The target is an exonuclease domain-containing protein from Bombyx.

Target sequence: MADAVSIDCKSIGVESSEGIRNYPASVAIVNEDKICVYNAVINPRNLQISDYRTRFHGIQAQDLSRGLHIKVVRQAVSRILKNCLLVGYDVSRSLRLLGLGHPEDNIRDVSTYHLYTRYKKYNPTLRQLTRSYLSRGLEAPRTAVKDATAAMDLYLKVAEFWEEELLNETDSSECDEDSYYTD

Starting minibinder sequence: MEPERLREAARELIREGVLPPSPETDAIIEEAVERVLARGLRNPEDARLALEDEVLDAYLQRINPKFRLPRR

Modelled complex:
């Protein structure tokens, strides 16, 4: 079984020819023991920042100016994630922010897992999940390390069940990949 | 790709602010160019991408010696 890591990426708002867009401001990667194995702030360099979002994640202008070039951060993250089971809350958003991909079979996104979204009109927030399933708050500032850690705890809480479900799903698809009861 | 084209591509990383201008960066670039040339890649774009990977990996190790790279 591949080693699992949890990723979270915080963003700022930058101006573009198509309006305001999200740009990565920081990234953190946490392992199964909840140890932070990577943490970086990204320097937006020449981009015009429209919203620092400091009120949410605590990152300030001086932190950004001391950050690494996005090419350096992307390289580091890419190397760490290789061959890992990738855990997180809204993983696709973190990957899009960084311009990275990851094999779908190796993604475990707690924001869309059925035990966490069942009976909900909207997907619950990470704060709601941590309160409901971990019996604790998720306090400001919402740093990438905190959120990656919370997502890892949420995954570990259901990991045995989740991974067993996927093994059973694989057995079913071997029997018949397009049957008359697949609606 | 010509050796000089590879060196220029790597120096562009310095001009873009990806890597700092320093003797250490210069050494990283020269070692990476030698390794990429030794691979005998025919496609210039493949050589350029391999060079960028080599340089960035070496730089990551420099700025964080504990950083572990998976085997390529």
């Amino acid at each position: 079984m591949a080693d699992a890591v949890s990723i979270d990426c915080k963003s700022i708002g930058v101006e573009s020819s198509e309006g305001i867009r999200n740009y990565p401001a920081s990234v953190a990667i946490v392992n199964e023991d909840k140890i932070c194995v990577y943490n970086a702030v990204i320097n937006p360099r020449n981009l015009q920042i429209s919203d620092y979002r400091t009120r949410f994640h605590g990152i300030q202008a001086q932190d950004l100016s001391r950050g690494l070039h996005i090419k350096v951060v992307r390289q580091a993250v890419s190397r760490i994630l290789k061959n890992c089971l990738l855990v997180g809350y809204d993983v696709s958003r973190s990957l899009r922010l960084l311009g990275l991909g990851h094999p779908e079979d190796n993604i475990r996104d707690v924001s869309t897992y059925h035990l966490y979204t069942r009976y909900k009109k909207y997907n619950p927030t990470l704060r709601q999940l941590t309160r409901s399933y971990l019996s604790r708050g998720l306090e400001a500032p919402r740093t990438a390390v905190k959120d990656a850690t919370a997502a890892m705890d949420l995954y570990l809480k259901v990991a045995e069940f989740w991974e067993e479900e996927l093994l059973n799903e694989t057995d079913s698809s071997e029997c018949d990949e397009d049957s008359y009861y697949t609606d | 790709m010509e050796p000089e084209r590879l060196r220029e591509a790597a120096r562009e990383l310095i001009r873009e602010g990806v890597l700092p201008p320093s003797p250490e960066t210069d050494a990283i670039i020269e070692e990476a160019v030698e390794r990429v040339l030794a691979r005998g890649l025919r496609n210039p774009e493949d050589a350029r991408l391999a060079l960028e990977d080599e340089v960035l990996d070496a730089y990551l190790q420099r700025i964080n010696p504990k950083f572990r790279l998976p085997r390529r």

All structures and binding effects here are computed, and would need experiments to confirm them.

## Trial 1: D57F

Binder D57, on helix 3, hydrogen-bonds to target Q75 and forms a salt bridge with target R79. D57F is predicted to impair binding greatly. The ring rests against R79 but makes neither polar interaction, probably a poor exchange. The starting design remains the incumbent, the best so far.

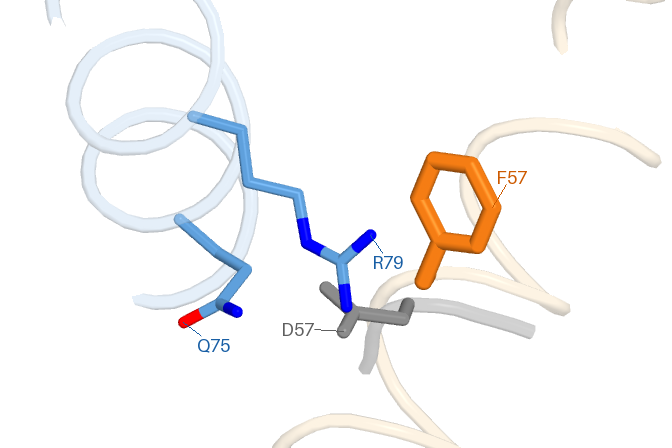
D57F beside target Q75 and R79, with the old side chain gray, the new one orange and target residues blue. Throughout, dashed lines are the polar contacts of just the one model drawn; a bond that most other predictions lack is treated as absent in the text.

## Trial 2: E16Q and V18K

Binder E16 makes a backbone hydrogen bond with target R45 and pairs with target K71, while binder V18 lies against target H69 and K71. With E16Q and V18K, predicted affinity decreases sharply. No reliable complex emerges; removing an acid and adding a lysine near K71 may turn attraction into repulsion.

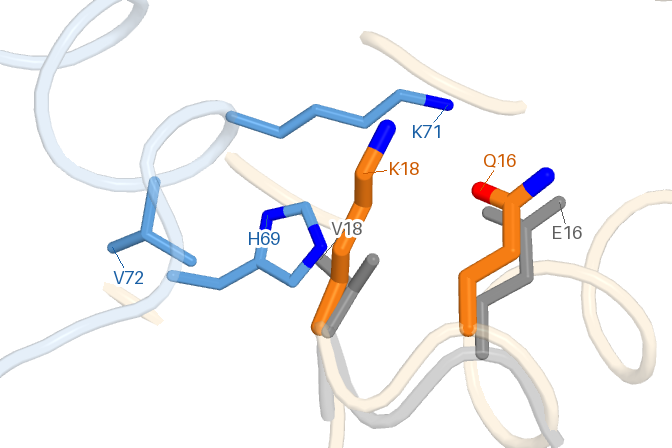
E16Q and V18K overlaid on the incumbent's pose, near target H69, K71 and V72.

## Trial 3: D53K and D57F

D53K and D57F replace both aspartates that hydrogen-bond to target Q75, one also paired with target R79. Predicted affinity decreases. Binder K53 only grazes Q75, and F57 leans on R79. The contacts do not explain why this costs less than D57F alone.

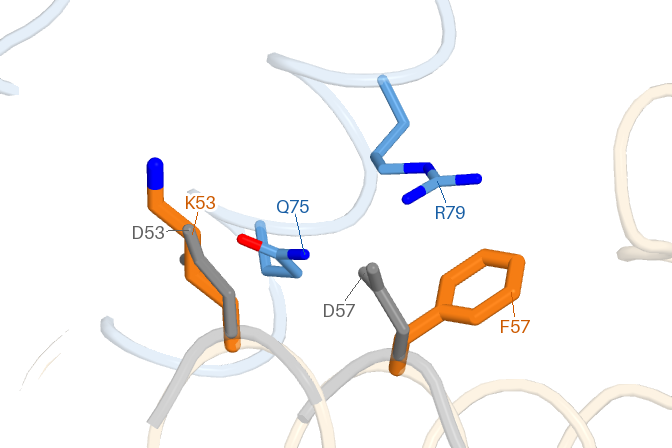
D53K and D57F beside target Q75 and R79.

## Trial 4: L60I

Binder L60 sits against V72, Q75 and A76 on a target helix. L60I is predicted to improve binding and joins the incumbent. Isoleucine keeps those partners, while binder P70 gains target I80 and binder F67 loses target A76 and R79. Branching closer to the backbone may adjust the fit while preserving hydrophobic character.

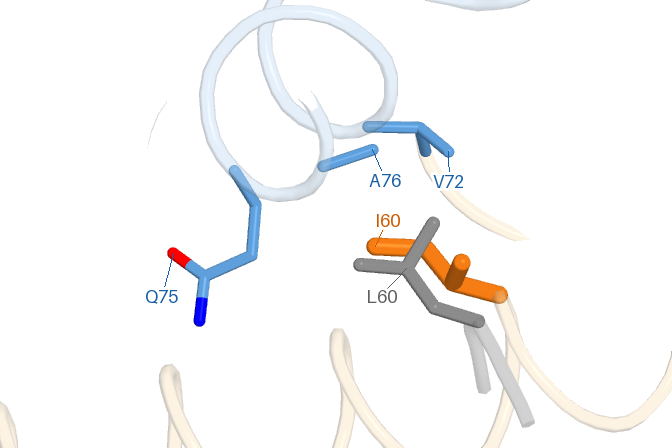
L60I against target V72, Q75 and A76.

## Trial 5: R62L and L69P

R62L changes a helix 3 residue with no lasting target contact, and L69P a loop residue touching target R79. Predicted affinity increases, so both are carried forward. P69 still meets R79. Binder F67 regains target A76 and R79, binder P70 leaves R79, and target V72 trades binder I60 for L56. Proline may steady the loop, though neither replacement is tested alone.

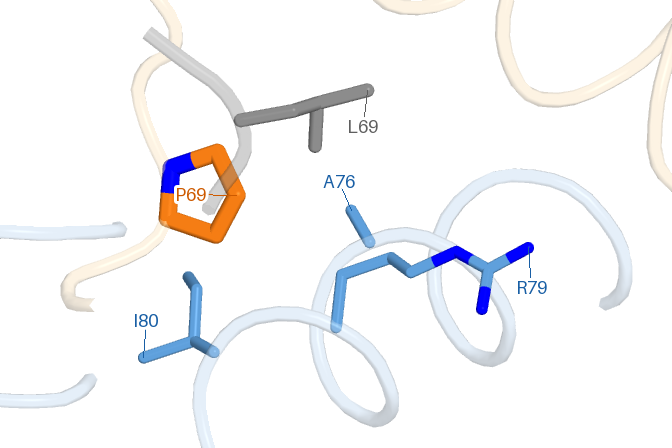
L69P near target A76, R79 and I80.

## Trial 6: P3A

Binder P3, in helix 1, has no stable partner on the target. P3A leaves predicted affinity essentially unchanged and is not kept. Alanine finds no partner either, suggesting that this position matters little, although binder R72 moves away from target K82.

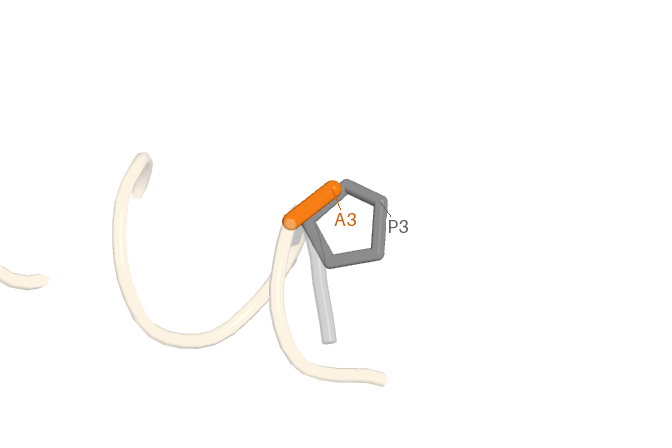
P3A, with no target residue close enough to draw.

## Trial 7: G17E and P70F

In the binder's loops, G17 brushes target R45 and H69, and P70 contacts target I80. Together, G17E and P70F are predicted to impair binding severely. The binder cannot be placed with confidence. Glycine permits unusual backbone angles and proline restricts them, so either replacement could distort its loop.

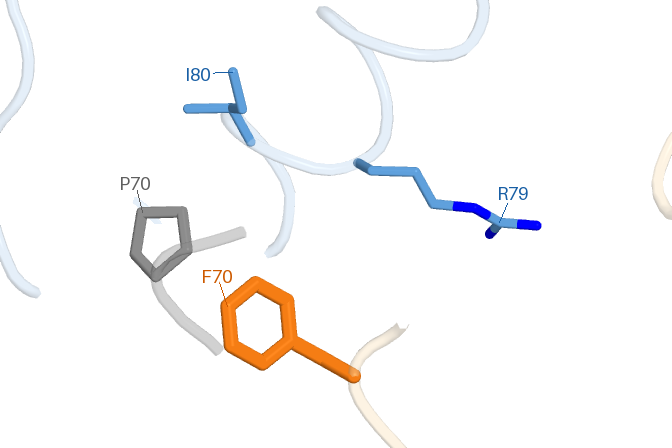
P70F overlaid on the incumbent's pose, near target R79 and I80.

## Trial 8: E52L and R71T

Binder E52 forms a salt bridge with target K71, whereas binder R71 scarcely reaches target D3 and K82. E52L with R71T brings a large decrease in predicted affinity. No dependable binding geometry results. Losing the charge pair with K71 is a plausible cause, but R71T may contribute.

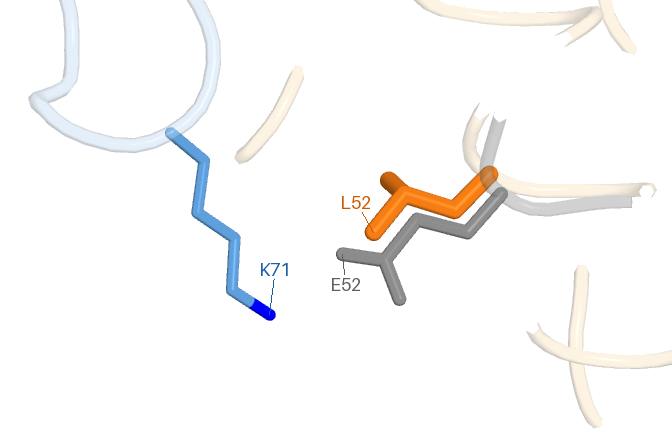
E52L overlaid on the incumbent's pose, beside target K71.

## Trial 9: L56Y and Y59I

L56Y and Y59I alter two helix 3 residues that cover target V72, with L56 also touching target Q75. Predicted affinity decreases steeply, and the binder's placement becomes uncertain. Moving the aromatic bulk by one helical turn may spoil the match in shape around V72.

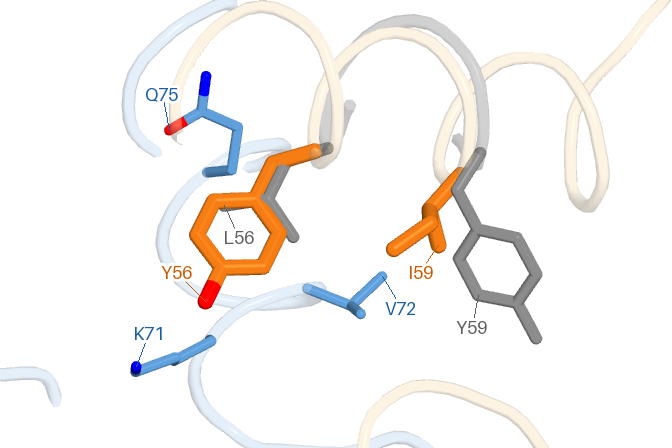
L56Y and Y59I overlaid on the incumbent's pose, near target K71, V72 and Q75.

## Trial 10: D57R and R71K

D57R reverses the charge facing target Q75 and R79, while R71K changes a residue skimming target D3 and K82. Predicted affinity holds about level, and the incumbent stays. Binder R57 lies along R79 and, like binder D53, makes a backbone hydrogen bond with Q75. The new lysine has no steady partner, but binder R72 leaves K82, pairs with D3 and touches target N83. These gains may offset the lost salt bridge.

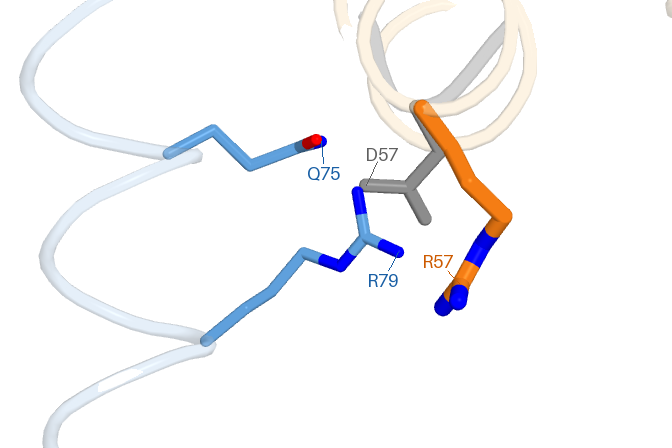
D57R beside target Q75 and R79.

## Trial 11: I63M and R72W

Binder I63 contacts target L68, and binder R72 sits near the like charges of target R79 and K82. I63M and R72W are predicted to impair binding substantially. W72 settles against R79, but M63 loses L68, and binder L56 and F67 release target V72 and R79, respectively. The lost packing may outweigh any relief from repulsion.

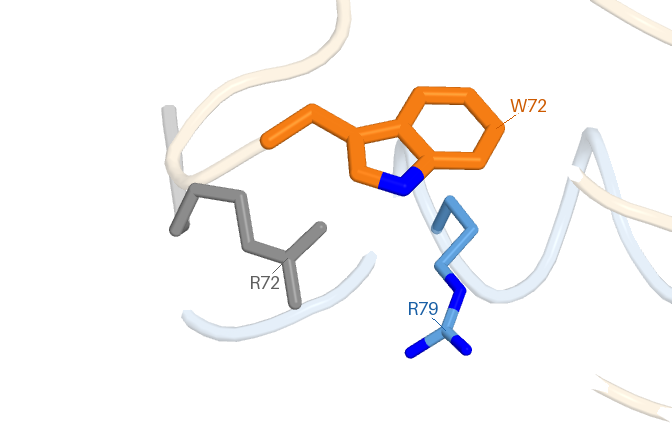
R72W beside target R79, with the incumbent overlaid on the new pose.

## Trial 12: A10G and L49R

Neither binder A10, in helix 1, nor L49, in helix 3, touches the target consistently. With A10G and L49R, predicted affinity increases, and both enter the incumbent. The new residues also lack steady contacts. Binder R72 no longer approaches target K82, but that also happens with P3A without benefit, so the contacts leave this gain unexplained.

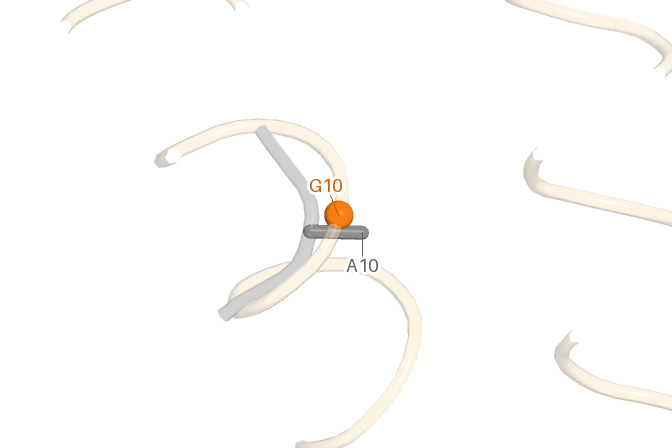
A10G, with no target residue near enough to show.

## Trial 13: E16D and D57P

E16D shortens the acid that engages target R45 and K71, and D57P replaces the one engaging target Q75 and R79. The pair is predicted to impair binding heavily. Binder D16 keeps the backbone bond to R45 but loses K71. P57 merely rests on R79, and both hydrogen bonds to Q75 disappear. Aspartate may be too short, and proline may disturb helix 3.

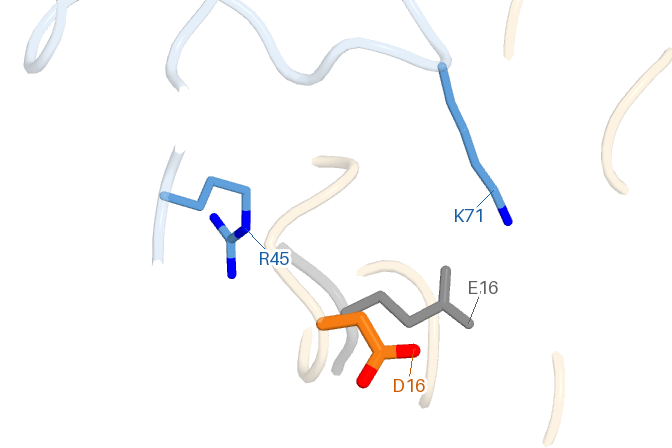
E16D beside target R45 and K71.

## Trial 14: I60A

I60A trims the side chain that nestles against target Q75 and A76. Predicted affinity decreases greatly. Alanine hardly reaches A76, and binder P69 loses target R79. Taken with L60I, this suggests that the position needs hydrophobic bulk as well as a suitable shape.

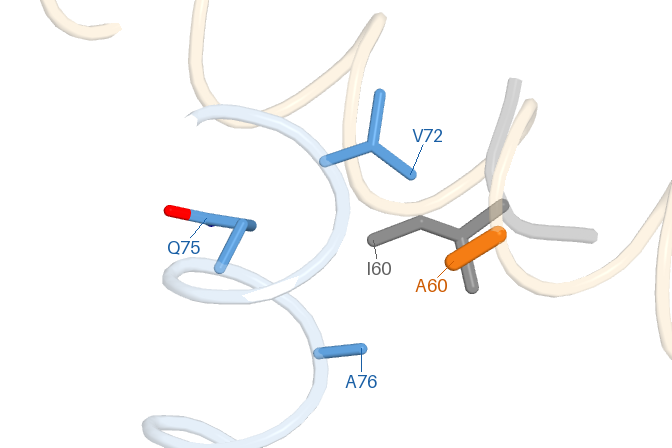
I60A near target V72, Q75 and A76.

## Trial 15: G17T

G17T adds a branched side chain where the binder lightly touches target R45 and H69. This single replacement is predicted to impair binding severely. No convincing complex is found. The loop probably needs glycine's small size or backbone freedom.

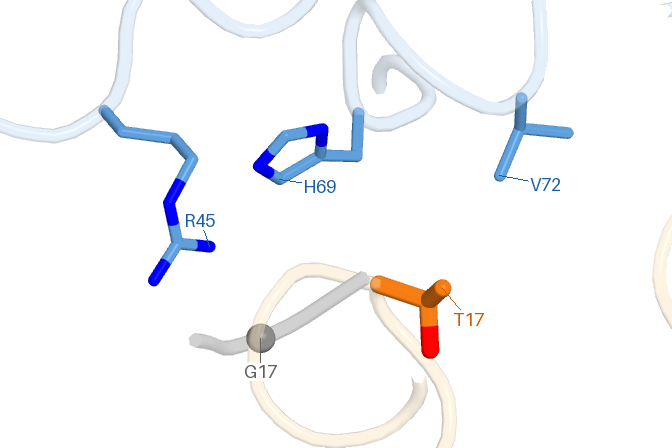
G17T overlaid on the incumbent's pose, near target R45, H69 and V72.

## Trial 16: D57E and R71F

D57E lengthens the acid bonded to target Q75 and R79, and R71F replaces a residue grazing target D3. Predicted affinity decreases. Binder E57 keeps both polar interactions and F71 rests against D3, but binder D53 loses Q75 and F67 loses R79. Even with the charge preserved, a longer side chain may unsettle its neighbors, though R71F could also be responsible.

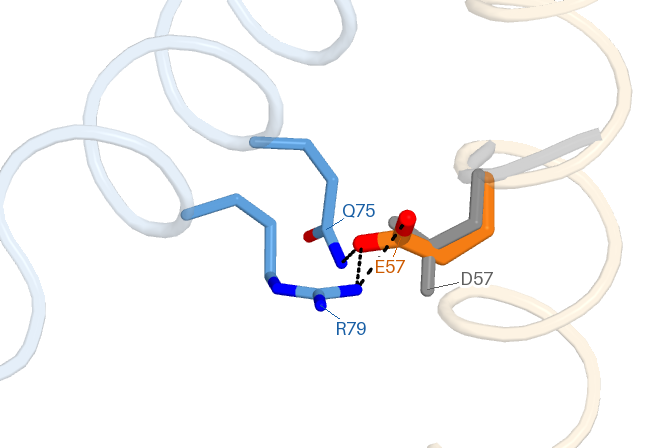
D57E beside target Q75 and R79.

## Trial 17: E52Q and D57F

E52Q neutralizes a partner of target K71, while D57F removes the acid facing target Q75 and R79. A steep decrease in predicted affinity follows, with no trustworthy arrangement of the two proteins. D57F is costly alone in the starting design, so the share due to E52Q is uncertain.

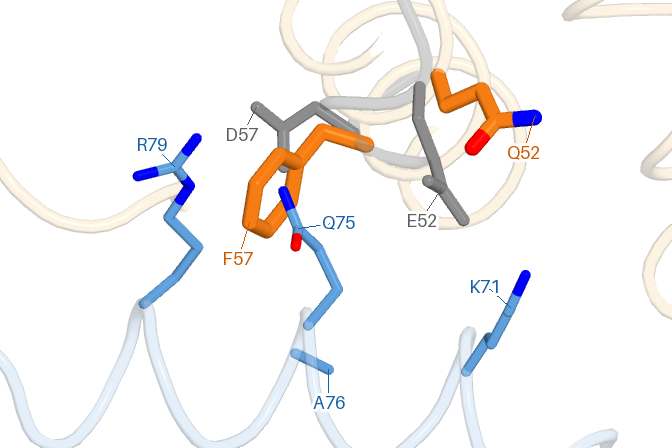
E52Q and D57F overlaid on the incumbent's pose, near target K71, Q75, A76 and R79.

## Trial 18: G17E and P69D

Binder G17 just reaches target R45 and H69, and binder P69 lies against target R79. G17E and P69D are predicted to impair binding greatly. E17 gains a salt bridge with R45, but D69 has no stable contact, and binder E16 and D53 lose their bonds to target K71 and Q75, respectively. One new charge pair apparently cannot repay those losses.

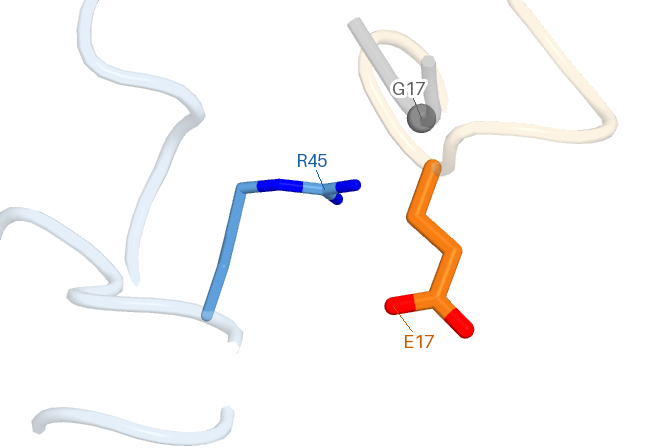
G17E beside target R45.

## The final design

The best design comes from trial 12 and carries A10G, L49R, L60I, R62L and L69P. Its predicted affinity is far higher than that of the starting design, and its interface is modelled with confidence.

Final sequence: MEPERLREAGRELIREGVLPPSPETDAIIEEAVERVLARGLRNPEDARRALEDEVLDAYIQLINPKFRPPRR

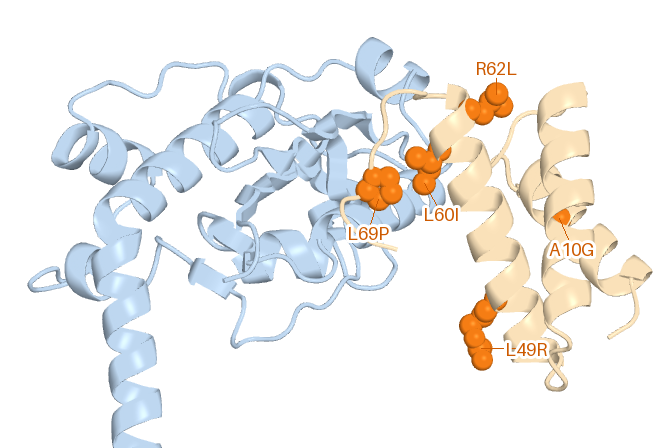
The final complex, with the target pale blue, the binder pale orange and side chains that differ from the start as orange spheres.

## What this target wants

The predictions favor a hydrophobic face on binder helix 3, with L56, Y59, I60 and I63 covering target L68, V72, Q75 and A76. At position 60, isoleucine does better than leucine, and alanine appears too small. Beyond the helix, binder F67 contacts target Y38, A76, R79 and I80, supported by prolines at 69 and 70.

Around this packing, the predictions favor binder glutamates at 16 and 52 to pair with target K71, and a valine at 18 alongside. Binder aspartates at 53 and 57 hydrogen-bond to target Q75, the latter also pairing with target R79. Arginine at 57 is tolerated together with R71K, so that salt bridge appears replaceable.

The changes to avoid, on these predictions, are adding a side chain at binder G17, shrinking I60 and placing phenylalanine at 57. Paired replacements also caution against shortening or neutralizing the acids around target K71, putting proline within helix 3, or reshaping its hydrophobic face.